Shaping a nanobody against a TubC docking domain

The target was the TubC N-terminal docking domain-containing protein from Pseudorhodoferax. Its largely helical binding site posed a problem of mixed chemistry, because nonpolar side chains lay among acidic and basic ones. A binder had to cover the oily surface while leaving the neighboring charges either paired or open to water.

Target sequence: MTADRVCKLVFDAGMTMHADGAELVLKPAAKLTAELRALLVKHKADLLDFIRQADMLTAETLARAMAVCDRHDDSDQAREDMRREVIETPAHLKADLLEHFRQAYPGPGA

Starting nanobody sequence: DVQLVESGGGLVQPGGSLRLSCAASESIPRILRLAWYRQGPGEQRELVAVILVSGVTDYADSVKGRFTISRDNAKNMVYLLMSNLRPEDTAVYYCNRLLRGPWGQGTQVTVSS

Here is the predicted structure of the unmutated complex.
Amino acid sequence: MTADRVCKLVFDAGMTMHADGAELVLKPAAKLTAELRALLVKHKADLLDFIRQADMLTAETLARAMAVCDRHDDSDQAREDMRREVIETPAHLKADLLEHFRQAYPGPGA
Amino acid sequence: DVQLVESGGGLVQPGGSLRLSCAASESIPRILRLAWYRQGPGEQRELVAVILVSGVTDYADSVKGRFTISRDNAKNMVYLLMSNLRPEDTAVYYCNRLLRGPWGQGTQVTVSS
């Protein structure tokens, strides 16, 4: 089972997951089944690598998202809302989000 | 703040279809992720479907192949088309930004013969 598939299973169970150093942090922990916990233990290193790689996409995605906000002369609150939404995108969806910005709003950050 | 209002629920027979609507008070193309959740009687709220601004969708395993999430940017609307409905789909359905509250009133879907 691939790391992105495991991330999707976590997300489908209604949880968030992020990396904190060498640890996976899941919320809310009450939704974590024994089966899903076993997958997380088995794939921990791959999941950390996958999440870290997905997080590396965030800098470019943020730069592109802020350029869109600039084009529309968005308020400070709208910019902060956009920034938060980019950062909080689940790891298995971060690449798709970046590709959207690259295609829909091409520009210097490409 | 973005206001999201659900509608389109009702009573339907097993095997039937229903389309839920979610109207946003702000431009949906600038909301990166929208989701449908549901909460059945005595159950915790669960994620049903998500749609990104890109058009990419994702579904809970229990609804794959039966439910379709979509969006109409011109109307600031997000939809959930539910087909082949089952009694276990009975729930209050909520539309929200992914991972965030506050929650609206929801719309009741009841699947009963």

Residues are numbered sequentially along each chain, with no antibody numbering scheme. All structures and effects on binding described here were computed, and none was measured.

In the starting model, the nanobody's CDR1 reached the target around H72 and E85, and its CDR2 ran along K8, F11, L93, D96 and H100. CDR3 supplied nonpolar contacts and salt bridges. Each step mutated the working design, the best sequence up to that point, and was judged against it.

1. R33T in CDR1 and S54D in CDR2 were together predicted to be harmless, though no improvement. R33 had lain against target E85 and formed hydrogen bonds to its backbone and to T89, whereas threonine only grazed E85. Aspartate at 54 rested against target H100, as serine had. The arginine's hydrogen bonds therefore seemed dispensable, although opposing effects of the two mutations could not be excluded. The starting sequence remained the working design.

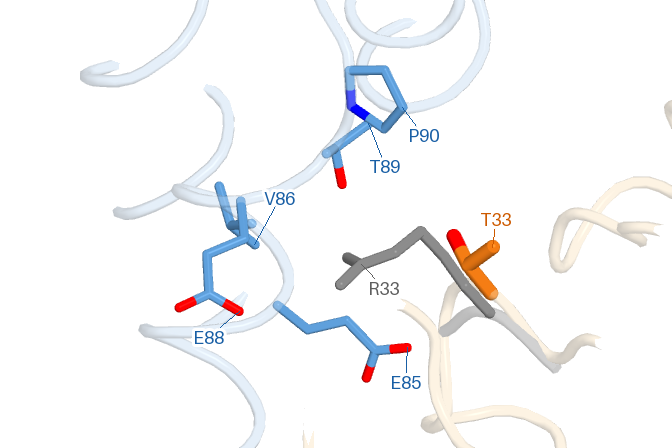
R33T near target E85, E88 and T89, with the old side chain in gray, the new one in orange and target residues in blue. Each close-up shows one of several predicted models, with close polar atoms joined by dashes; the text counts only contacts that most of the models share.

2. With V53T and D58E, both in CDR2, computed binding went down. V53 had contacted target H100, and D58 had formed a salt bridge with K8 while sitting near the like-charged D12. The variant could not be placed on the target with confidence, so its contacts were unknown. Threonine made a nonpolar contact more polar and glutamate lengthened the reach of a paired charge; either might have been responsible. Neither was kept.

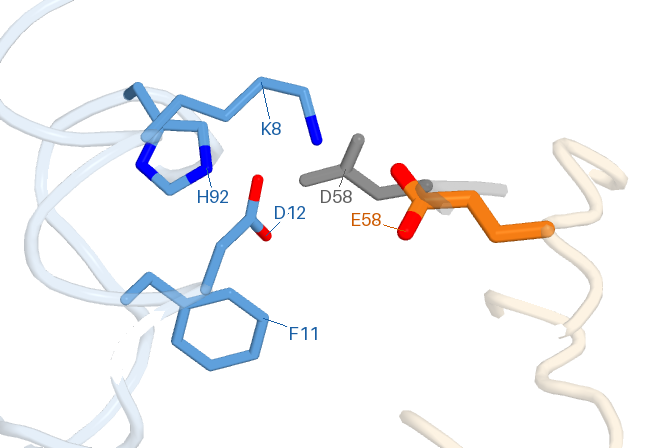
D58E near target K8, F11, D12 and H92.

3. The pair L32I in CDR1 and R97Y in CDR3 ranked lower and was discarded. L32 had nestled among target M82, E85, V86, L97 and F101, with its backbone hydrogen-bonded to E85. The nanobody's R97 had formed a salt bridge with that same glutamate. No reliable complex emerged for the variant. Isoleucine branches closer to the backbone than leucine and tyrosine lacks the positive charge, so both were plausible causes.

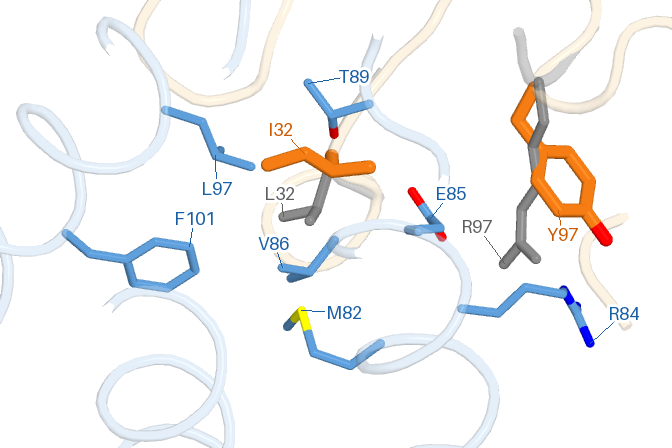
L32I and R97Y, overlaid on the earlier design's pose, near target M82, E85, V86, L97 and F101.

4. L32Y alone was expected to reduce affinity. It replaced the leucine in the mostly nonpolar pocket around target M82, V86, L97 and F101 with a larger, rigid ring bearing a hydroxyl group. The model no longer settled on a trustworthy binding mode. Either bulk or polarity could have been the obstacle, and leucine was retained.

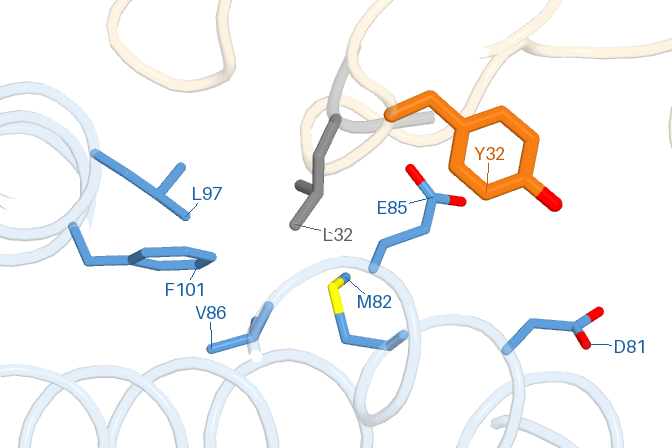
L32Y, overlaid on the earlier design's pose, among target M82, E85, V86, L97 and F101.

5. Combining L32F with L52Y in CDR2 gave a variant that was inferior by the score. The original leucines had occupied the pocket by target V86 and the surface of target L93, respectively. With aromatic rings at both positions, the placement of the nanobody became uncertain. Crowding was a reasonable guess, but it could not be assigned to either site, and the pair was dropped.

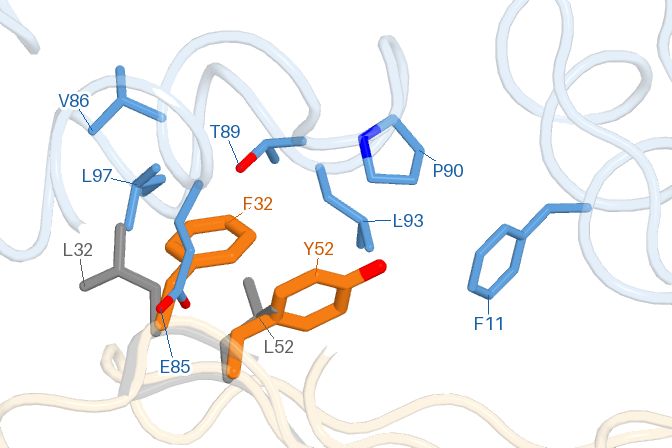
L32F and L52Y, overlaid on the earlier design's pose, near target F11, V86, L93 and L97.

6. On its own, L32F was predicted to be harmful, and again no dependable pose replaced the leucine's snug fit. Phenylalanine lacks tyrosine's hydroxyl, so polarity alone could not account for the results at this position. The pocket appeared to select for shape, favoring leucine over either ring. The working design was still the starting sequence.

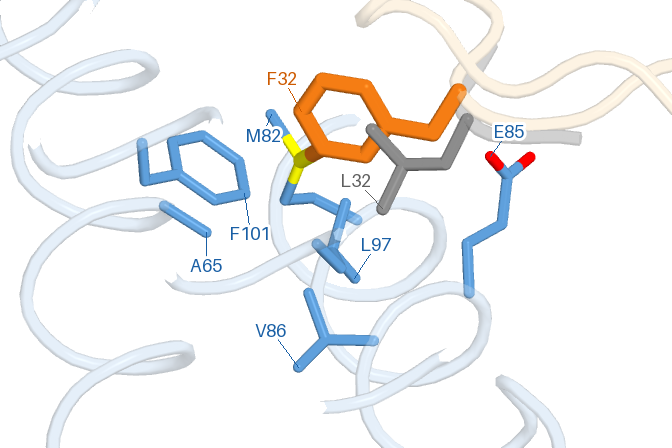
L32F among target M82, E85, V86, L97 and F101.

7. Computed binding went up with S54G in CDR2 and L99R in CDR3. Glycine kept only a trace of the serine's contact with target H100, and arginine gave up the leucine's contact with T16 without finding a steady partner. Elsewhere, the nanobody's D58 came against target L93 and its framework D61 formed a salt bridge with R5, while V50 lost touch with F11. The gain may have come from this small resettling, or from a loop eased by glycine, but neither mutation could be credited separately. Both entered the working design.

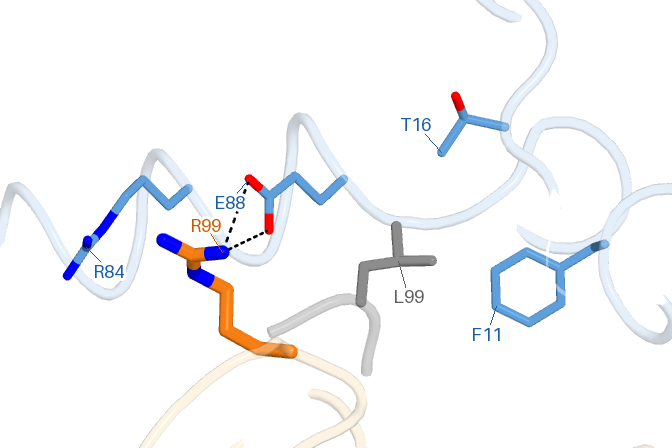
L99R near target F11, T16, R84 and E88.

8. R100P in CDR3 ranked lower than the new working design and was rejected. The arginine had formed a salt bridge with target E88, and the proline variant yielded no convincing complex. Proline removes the charge, but it also restricts the backbone and eliminates an amide hydrogen, so the loss might have reflected loop shape as well as lost pairing.

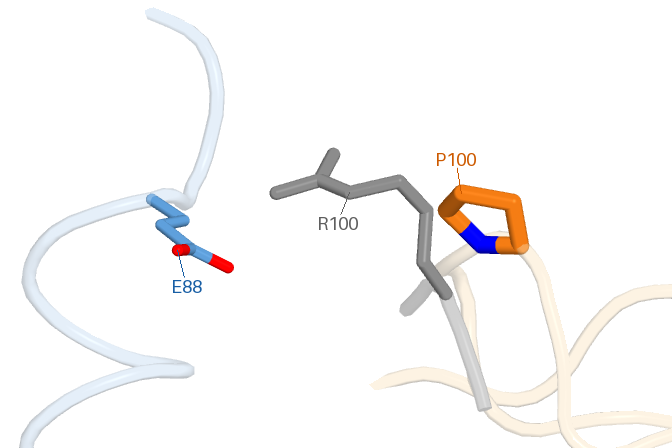
R100P near target E88.

9. R100K left computed binding about where it was. Lysine kept the positive charge but made no lasting contact with the target, so the bridge to E88 disappeared. Framework L47 gained contact with target D12, while L52 and D58 lost theirs with D96 and L93, respectively. Since the bridge could go at little cost, the trouble with proline more likely lay in the backbone or in the loss of overall charge. Arginine stayed.

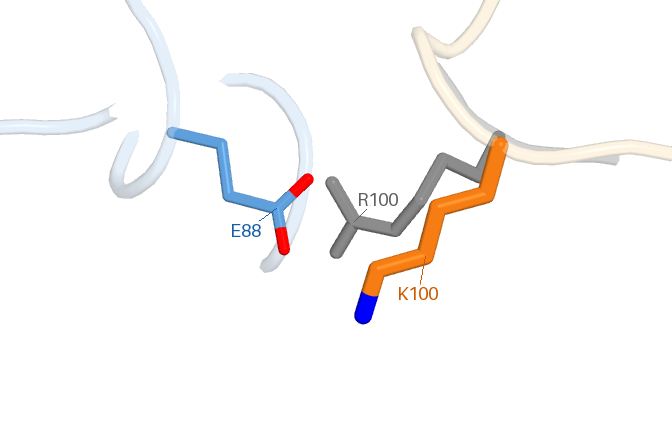
R100K near target E88.

10. The conservative mutation L52I was expected to reduce affinity. Leucine had lain across target L93 and D96, whereas isoleucine met target L97 instead. The nanobody's L32 lost its own contact with L97, although V50 regained F11. Moving the branch point of one side chain apparently disturbed the fit of the neighboring pocket, and the mutation was not adopted.

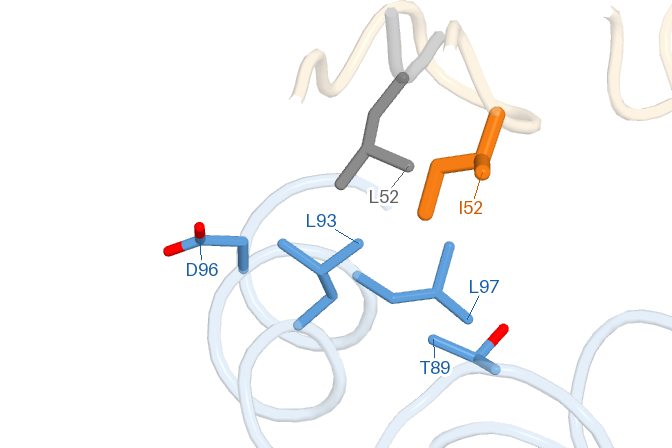
L52I near target T89, L93, D96 and L97.

11. R33A in CDR1 was far superior by the score and joined the working design. Arginine had lain along target E85 and donated hydrogen bonds to the backbone of E85 and E88. Alanine scarcely reached E85, and the only added contact was between framework L47 and target D12. The contacts did not explain so large a gain. Possibly the long, charged side chain had cost more to confine and strip of water than its hydrogen bonds repaid. Threonine had brought no such gain in step 1, but it was bulkier than alanine and had been tested alongside another mutation.

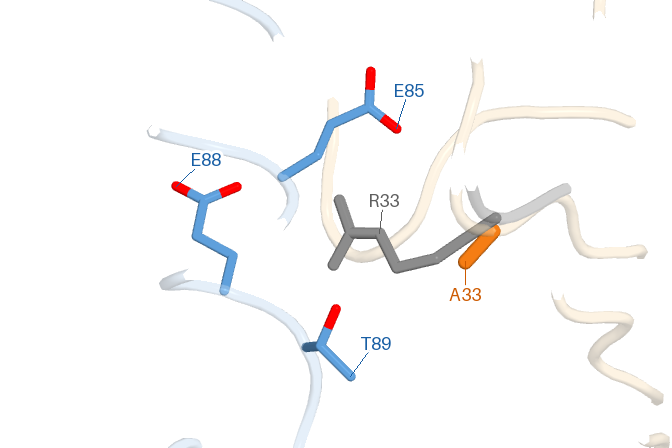
R33A near target E85, E88 and T89.

12. A33N together with L52F sent computed binding sharply down. Asparagine, like alanine, only brushed target E85. Phenylalanine kept L93, left D96 and reached F11 and P90, and the nanobody shifted on the target. V50 and V56 picked up contacts with target F11 and L93, but L32 lost its backbone hydrogen bond to E85, L47 left D12, and D58 no longer lay against K8. The ring may have levered the binder out of position, though asparagine could have contributed. Both were discarded.

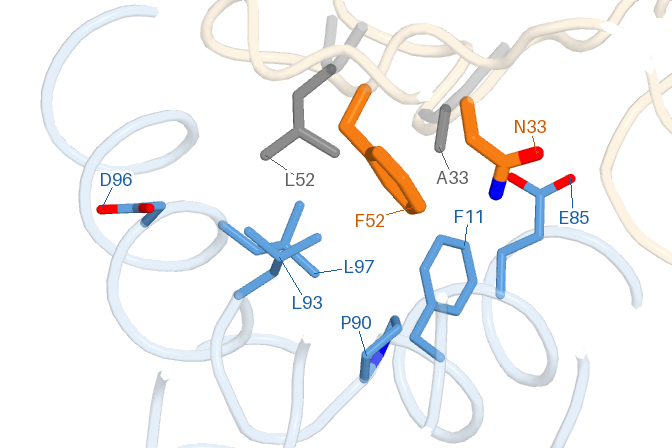
L52F and A33N near target F11, E85, P90, L93 and D96.

13. L52D was predicted to be strongly harmful, and the variant had no credible placement. Leucine had covered target L93 and D96. An aspartate in the same place would have set a carboxylate against a nonpolar side chain and beside another negative charge, which probably explained the size of the loss. L52 was retained.

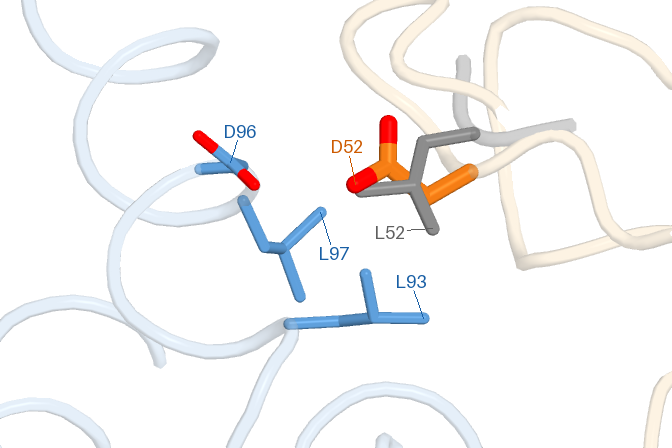
L52D, overlaid on the earlier design's pose, near target L93, D96 and L97.

14. The CDR1 mutation R30S ranked lower. Arginine had rested against target H72 and formed a salt bridge with D74, while the short, neutral serine held neither. No other contact changed, which suggested that this arginine, unlike R33, made a net contribution. It remained in the working design.

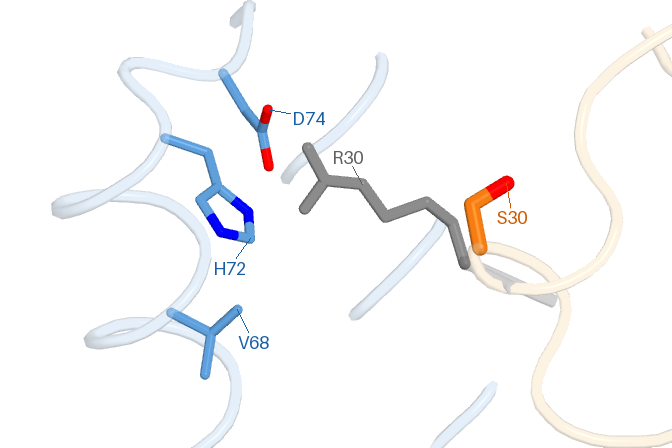
R30S near target V68, H72 and D74.

15. V50Y in CDR2 was expected to reduce affinity greatly. Valine had made only glancing contact with target L93, whereas tyrosine pressed against both F11 and L93, and R30 additionally met target M82. However, L52 lost D96, and D58 lost a hydrogen bond it had by then formed with H92, although it also moved away from the like-charged D12. The ring seemed to gain its contacts by displacing better ones, and valine was kept.

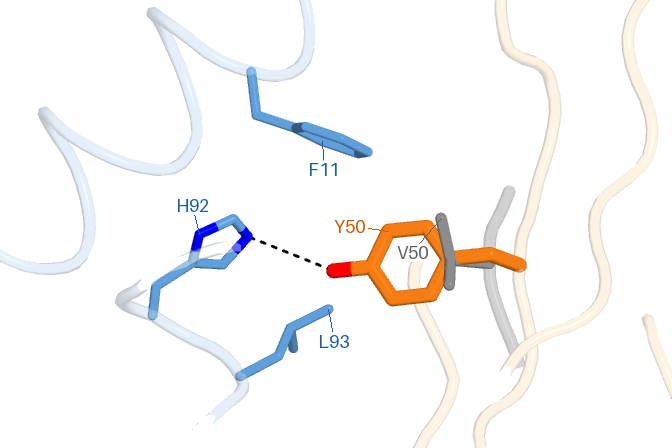
V50Y near target F11, H92 and L93.

16. P29A in CDR1 was predicted to be helpful and was carried forward. Neither proline nor alanine made steady contact with the target, so the contacts offered no explanation. Freeing the backbone might have let the loop present the nearby R30 and L32 more comfortably.

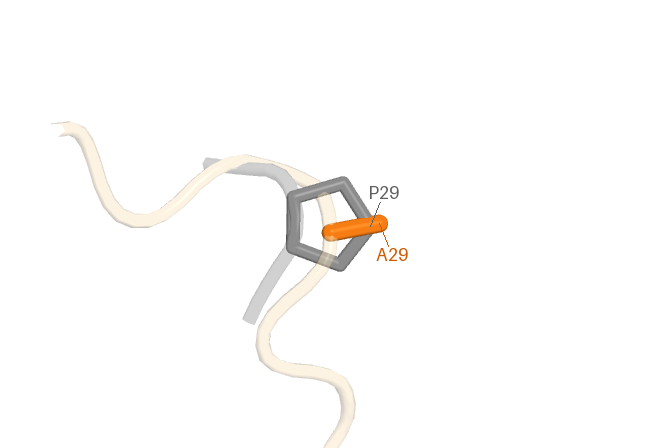
P29A, with no target residue close enough to be drawn.

The best design carried P29A, R33A, S54G and L99R. It ranked far higher than the starting nanobody, and its interface was modelled with confidence. In that model R99 lay against target F11, and R100 no longer paired with E88.

Final nanobody sequence: DVQLVESGGGLVQPGGSLRLSCAASESIARILALAWYRQGPGEQRELVAVILVGGVTDYADSVKGRFTISRDNAKNMVYLLMSNLRPEDTAVYYCNRLRRGPWGQGTQVTVSS

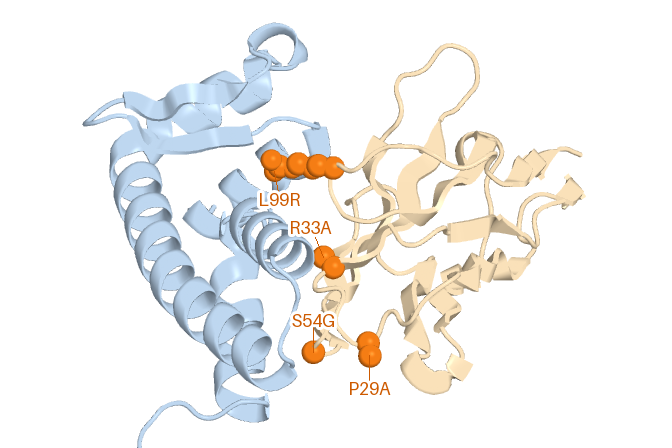
The final complex, with the target in pale blue, the nanobody in pale orange and side chains that differ from the start as orange spheres.

For this target, the predictions favored an interface built around two binder leucines: L32 in the pocket formed by M82, E85, V86, L97 and F101, and L52 across L93 and D96. They also favored a long, positive side chain at binder position 30 to reach H72 and D74. Further modelled contacts, whose individual value was not isolated, joined binder D58 to K8 and H92, D61 to R5, R97 to E85, V53 to H100, and L47 and L98 to F11. Small side chains were preferred at 29, 33 and 50, glycine at 54 and arginine at 99 were supported only as a pair, and position 100 accepted arginine or lysine. The predictions argued against aromatic rings at 32 and 50, proline at 100, and isoleucine or aspartate at 52, where rings also appeared only in lower-ranking pairs.